The chloroplast ATP synthase epsilon chain asks a binder to cover exposed hydrophobic side chains on its strands while also satisfying a polar loop and nearby charged helices. All structures and binding effects here are computed predictions, with no experiment behind them.

Target: MTLNLRVMAPNRIVWNSEVEEIVLSTNSGQIGVLPNHAPLLTALDIGIIKIRLNGEWSTMALMGGFAMIDNNGMTILVNEAEKATEINPQEARENYKMAQKDLAKAEGGKQKIEANLAFKRAKARLEAIDVISFPVSN

Starting antibody Fv: VH: QVQLVQSGAEVKKPGASVKVSCKASGYTFAIGFLHWVRQAPGQGLEWMGWIIPIFRMTNYAQKVQGRVTMTADTSTSTAYMDLRSLRSDDTAVYYCARPSEDTSLGVWGQGTTVTVSS VL: DIVMTQTPLSLSVTPGQPASISCKSSQSLLYYGSVRVLYWYLQKPGQPPQLLIYEASKRASGVPDRFSGSGSGTDFTLKISRVEAEDVGIYYCMQAKDFKLTFGQGTKVEIK

Structure prediction before any mutation:
């Protein structure tokens, strides 16, 4: 049993294949998608996606966008996505620490909003490479 | 086998409107981004916007915001770009284009020449 | 919208000599310490643009290794180590940050 997964940015196709299972993890929760999942259109916050193909899991960091789910698959339209294999682990850890520090030092208003977004993005990239997952929601 | 085929050349007067079509084949048209890009004679490329056909969701460049409408008909796999209140500096070749796998806009239509003259 | 500024706008090169084109963005194109939304295109006369470089530094399929891209933040460079006759045309940088695209003005490369 498979479903079609397409992950697209405005300027490129990031992923396009049949897959066995999809798990989306965002700040608002997890969505597990199997073949014949009920139709759904939803906004995506910054988070990760896990993809099972040939019995193996792959992970990408997603920087927000939209997901459409239908009987035969899922289309994800994102501003940007990064496969875990494309992320340098040392840079991701350093960027996470820096973003966390910057958020702690941010003083209200615009600076805090920007620091929080940078932190969410850095966290998603780190989660993608560290194989950290959120619990599956029922 | 992926192709974008555009409508023919148009000559218009200032103040008129033009509607350029872009018919897609060889891929699933409804899902994904379809872009419009123009090029004035002797000038560079200018991105005008994109549409996601199934959602009819659009995003326009600031310079053409308010004068452009992008639409799509998924039953005929055809996208349309309507530019209103034409001016002489809208004279250009208009391209539709879509992304290719892991690369930027890799599939382009042949272009549609629009001439705006008094 | 993000403005992309190319220099020079025209470049005349002796065959076999190097060429270098600069592209500057009005805003940083960094995504998490790297640039993923900066692209270079070549447009030959009478043809649509074709992709040369993606993610600032990666060559597209079929592009010779005499083409290289570099840069970070707001400053980007396309280099051709040895210009050949088939390299003639107009080169564009393009950015794709935040669901919008912007091209530079273009750099016309000619052979002396």

Numbering is sequential along each chain. Binder residues are marked VH or VL, and unmarked residues belong to the target. Each mutant is compared with the parent, the best design so far.

## Mutant 1

Problem: VH Gly32, in CDR-H1, grazes Met8 and Leu77. What does VH G32K do?

Solution: It is expected to hurt badly, and no reliable pose emerges. A charge is probably costly to bury against these hydrophobic residues.

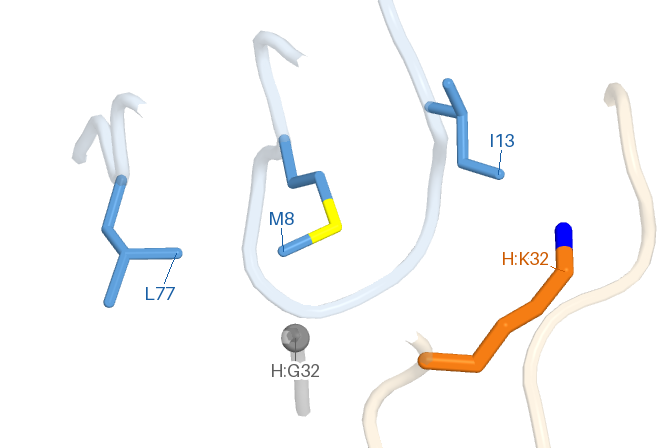
VH G32K near Met8, Ile13 and Leu77, with the old side chain gray, the new one orange and target residues blue. Only one of the repeated predictions is pictured each time, with dashes for its possible hydrogen bonds; the description keeps to bonds found in a majority of the models.

## Mutant 2

Problem: VL Asp98, in CDR-L3, hydrogen bonds to Asn79 through both backbone and side chain. How does VL D98G fare?

Solution: Predicted binding hardly changes, so the parent stays. Glycine only brushes Pro10, but VH Glu101 gains a backbone bond with Ile13. The Asn79 bonds seem dispensable.

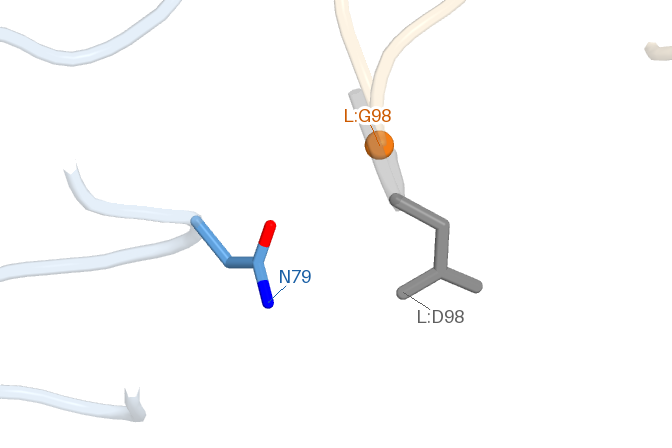
VL D98G beside Asn79.

## Mutant 3

Problem: VH Ile31, in CDR-H1, rests on Thr75. What follows from VH I31L?

Solution: The swap is expected to be neutral and is not kept. Leucine lightly touches Met8, Met68, Thr75 and Leu77, perhaps trading one firm contact for several loose ones.

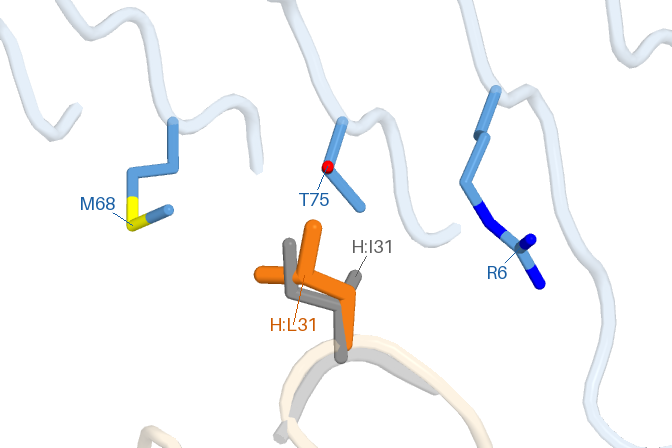
VH I31L among Arg6, Met68 and Thr75.

## Mutant 4

Problem: In CDR-H3, VH Ser100 skims Arg12 and Ile13, and VH Thr103 skims Asn11 and Arg12. What about VH S100G + T103L?

Solution: The pair is expected to hurt severely, leaving the pose uncertain. Added flexibility or bulk may distort CDR-H3, though neither mutation is tested alone.

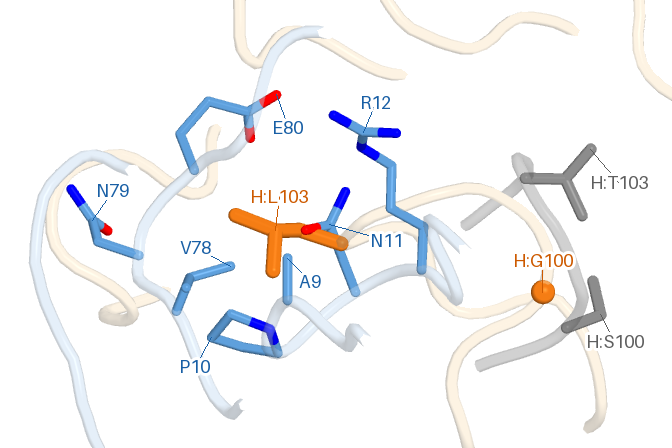
VH S100G + T103L laid onto the parent's pose, near Pro10, Asn11 and Arg12.

## Mutant 5

Problem: VL Phe99, in CDR-L3, lies against Pro10, Val78 and Asn79, and its backbone bonds to Asn79. Does VL F99Y matter?

Solution: Little difference is expected, and the parent stands. Tyrosine keeps the packing and bonds to the Asn79 backbone, so its hydroxyl apparently adds no net benefit.

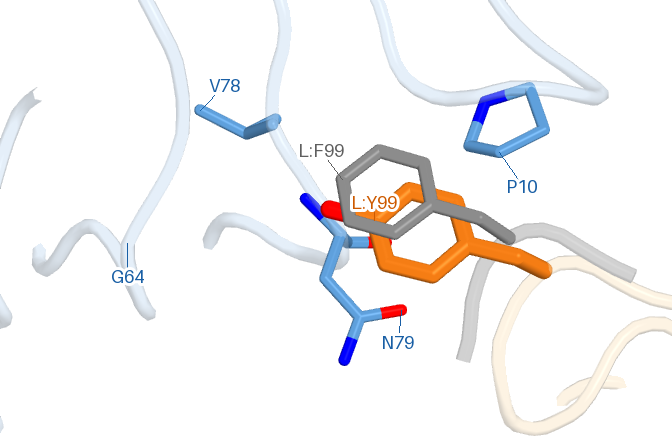
VL F99Y with Pro10, Val78 and Asn79.

## Mutant 6

Problem: VL Asp98 still bonds to Asn79. What does VL D98Y bring?

Solution: This mutation is expected to hurt, and it yields no dependable pose. Since glycine is tolerated, the ring's bulk is a likelier cause than the missing carboxylate.

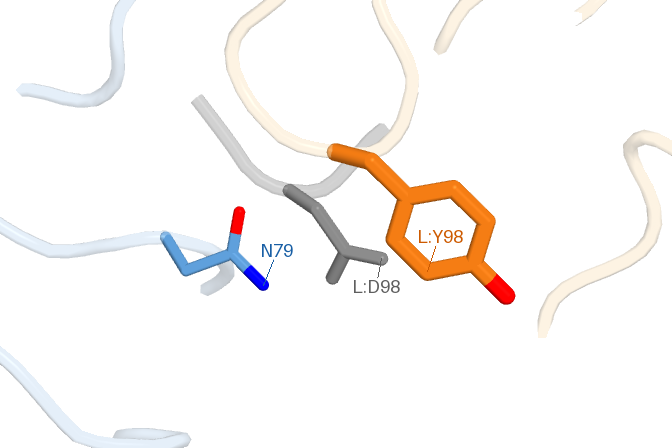
VL D98Y beside Asn79.

## Mutant 7

Problem: VL Leu101, in CDR-L3, just reaches Pro10. How does VL L101F compare?

Solution: It is expected to help, and this mutant becomes the parent. Phenylalanine packs against Pro10 and Asn11, its broad face probably covering the loop better than leucine can.

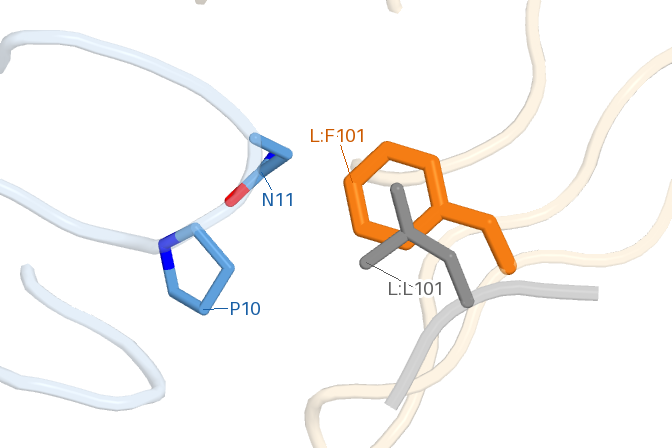
VL L101F with Pro10 and Asn11.

## Mutant 8

Problem: VH Pro99, in CDR-H3, sits against Asn11 and Arg12. What happens with VH P99Q?

Solution: Glutamine is expected to hurt greatly, and its contacts cannot be placed reliably. Proline's constrained backbone may hold CDR-H3 in a shape that fits the target loop.

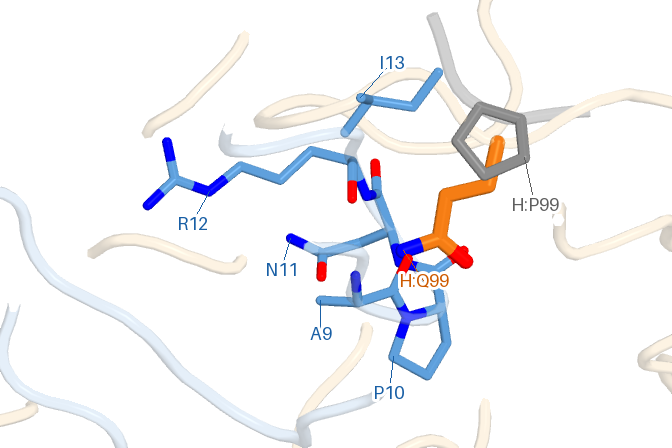
VH P99Q laid onto the parent's pose, beside Ala9 through Ile13.

## Mutant 9

Problem: VL Phe99 contacts Pro10, Val78 and Asn79. What is the effect of VL F99G?

Solution: Removing the ring is expected to help, and the mutation is kept. Glycine merely brushes Pro10, so the contacts do not explain the gain. Perhaps CDR-L3 settles more easily without a second ring near VL Phe101.

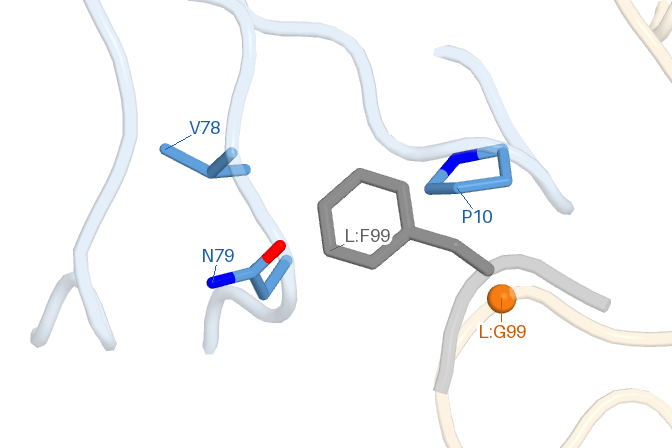
VL F99G with Pro10, Val78 and Asn79.

## Mutant 10

Problem: VH Gly32 still makes only glancing contact with Met8 and Leu77. How does VH G32Y fare?

Solution: Tyrosine is expected to help and is carried forward. It packs against Arg6, Met8 and Ile13 and hydrogen bonds to Asn16. Set beside lysine, this suggests there is room here for a large side chain, with an uncharged ring suiting the surface.

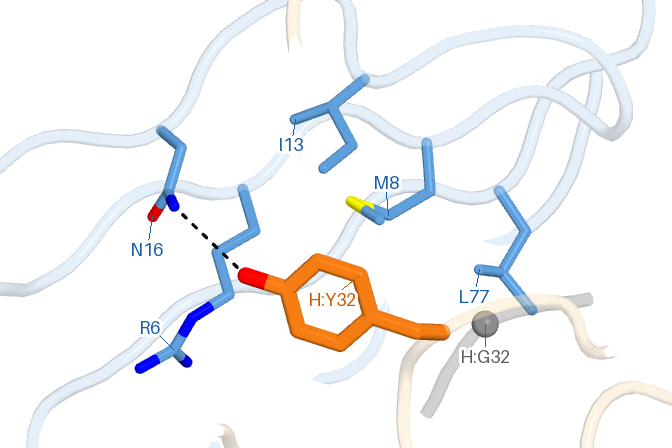
VH G32Y among Arg6, Met8, Ile13 and Asn16.

## Mutant 11

Problem: VH Phe55, in CDR-H2, covers Leu41, Met68 and Leu77. VH Ser104, in CDR-H3, touches Asn11 and bonds to its backbone. What does VH F55L + S104G do?

Solution: Together they are expected to help, and both join the parent. Leucine lies on Phe66 and Leu77, while VH Gly104 and VH Asp102 bond backbone to backbone with Asn11 and Ile13, respectively. Either hydrophobic fit or backbone pairing could account for the gain.

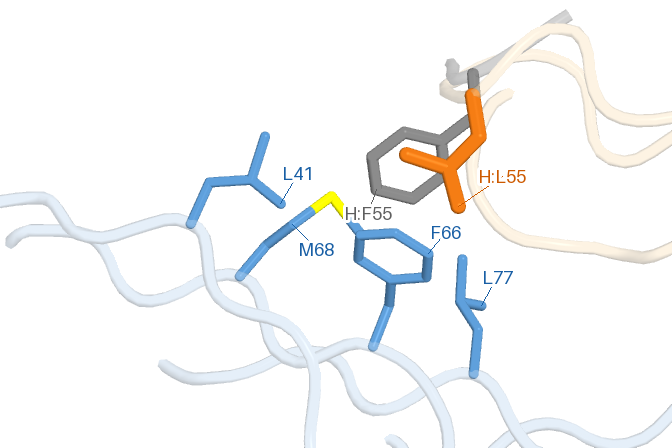
VH F55L among Leu41, Phe66, Met68 and Leu77.

## Mutant 12

Problem: VL Arg36, in CDR-L1, forms a salt bridge with Glu82 and bonds to the Glu86 backbone, but lies near the like-charged Arg125. What about VL R36K?

Solution: No real change is predicted, and arginine stays. Lysine only grazes Glu86, so lost bonds may be offset by less repulsion from Arg125.

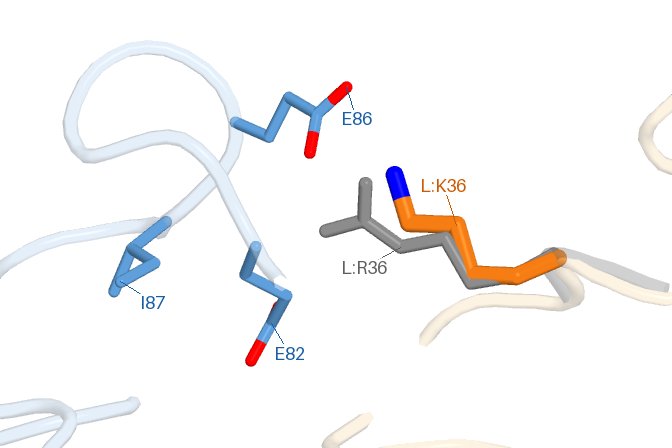
VL R36K near Glu82 and Glu86.

## Mutant 13

Problem: VH Leu105, in CDR-H3, brushes Pro10, and VL Tyr32, in CDR-L1, leans on Asn95 and Arg125. What follows from VH L105S + VL Y32F?

Solution: The combination is expected to hurt badly. Phenylalanine keeps tyrosine's packing, but serine makes no lasting contact, and the CDR-H3 backbone bonds to Asn11 and Ile13 disappear. Leucine may brace that loop, although the two effects cannot be separated.

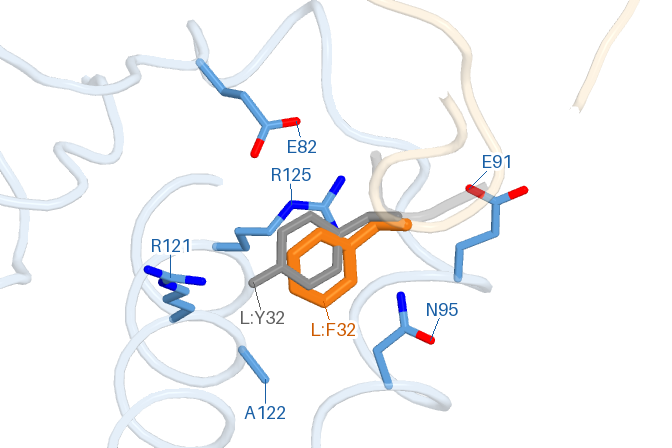
VL Y32F near Asn95, Arg121 and Arg125.

## Mutant 14

Problem: VL Tyr32 remains against Asn95 and Arg125. How does VL Y32H compare?

Solution: Histidine is expected to hurt, even though it hydrogen bonds to Glu91, Asn95 and Arg125. The contacts leave this unexplained, but exposed bonds may not repay the cost of displacing water.

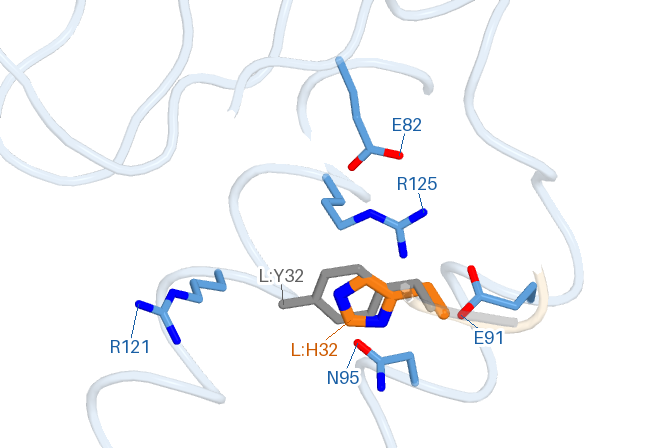
VL Y32H with Glu91, Asn95 and Arg125.

## Mutant 15

Problem: VL Arg36 still engages Glu82 and Glu86. What does VL R36N do?

Solution: The change is expected to hurt. Asparagine finds no stable partner on the target. Because lysine is tolerated, a long, positive side chain probably suits this acidic patch.

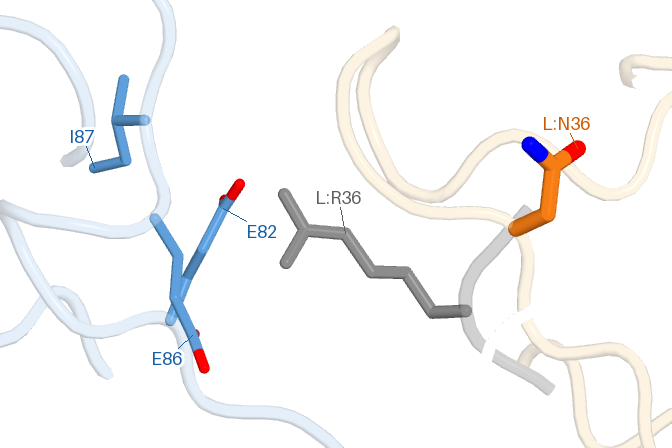
VL R36N near Glu82 and Glu86.

## Mutant 16

Problem: VH Leu55 rests on Phe66 and Leu77, and VL Tyr39, in CDR-L1, hydrogen bonds to Asn11. What about VH L55I + VL Y39W?

Solution: These mutations are expected to hurt. Isoleucine keeps both contacts and adds Leu41. Tryptophan touches Asn11 without the hydrogen bond, and VL Ala96 loses its Asn11 contact. Disruption there is a plausible cause, but neither mutation is isolated.

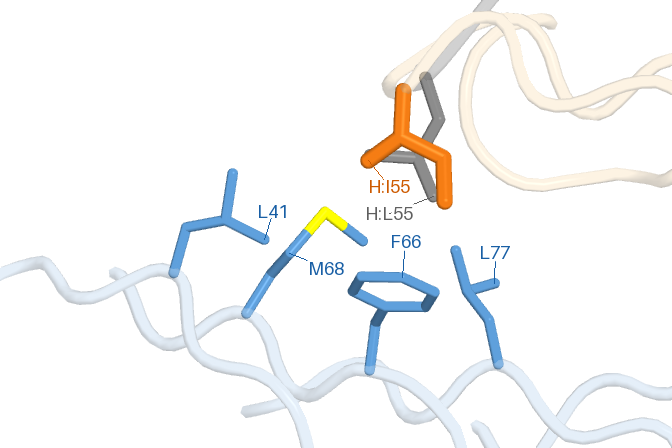
VH L55I with Leu41, Phe66 and Leu77.

## What the predictions favor

The best design is mutant 11, carrying VH G32Y + F55L + S104G and VL F99G + L101F. It is predicted to bind far better than the start.

Final design: VH: QVQLVQSGAEVKKPGASVKVSCKASGYTFAIYFLHWVRQAPGQGLEWMGWIIPILRMTNYAQKVQGRVTMTADTSTSTAYMDLRSLRSDDTAVYYCARPSEDTGLGVWGQGTTVTVSS VL: DIVMTQTPLSLSVTPGQPASISCKSSQSLLYYGSVRVLYWYLQKPGQPPQLLIYEASKRASGVPDRFSGSGSGTDFTLKISRVEAEDVGIYYCMQAKDGKFTFGQGTKVEIK

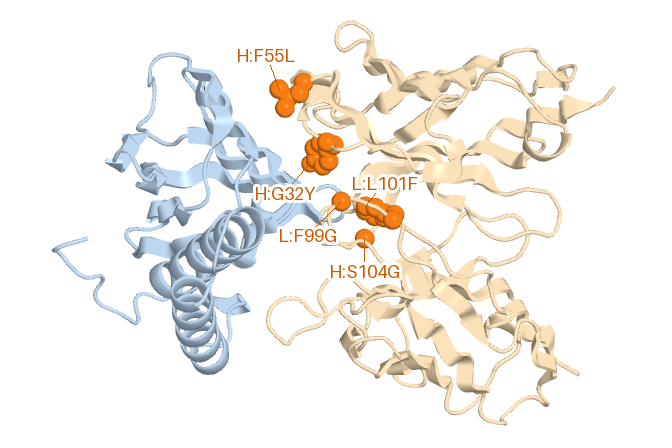
The final complex, with the target pale blue, the binder pale orange and side chains that differ from the start as orange spheres.

The predictions favor enclosing Pro10 and Asn11 with rings, namely VH Phe33, VH Trp50 and VL Phe101, backed by hydrogen bonds from VH His35 and VL Tyr39. On the strands, they favor tyrosine at VH 32 over Met8 and Ile13, and hydrophobic CDR-H2 side chains over Phe66, Met68 and Leu77. Toward the helices, they prefer tyrosine at VL 32 and a long, positive side chain at VL 36.

Loop shape also appears to matter. The favored design has glycine at VL 99, proline at VH 99 and a CDR-H3 backbone paired with Asn11 and Ile13. The predictions argue against lysine at VH 32, a bulky ring at VL 98, histidine at VL 32, a short neutral residue at VL 36 and changes that unsettle CDR-H3.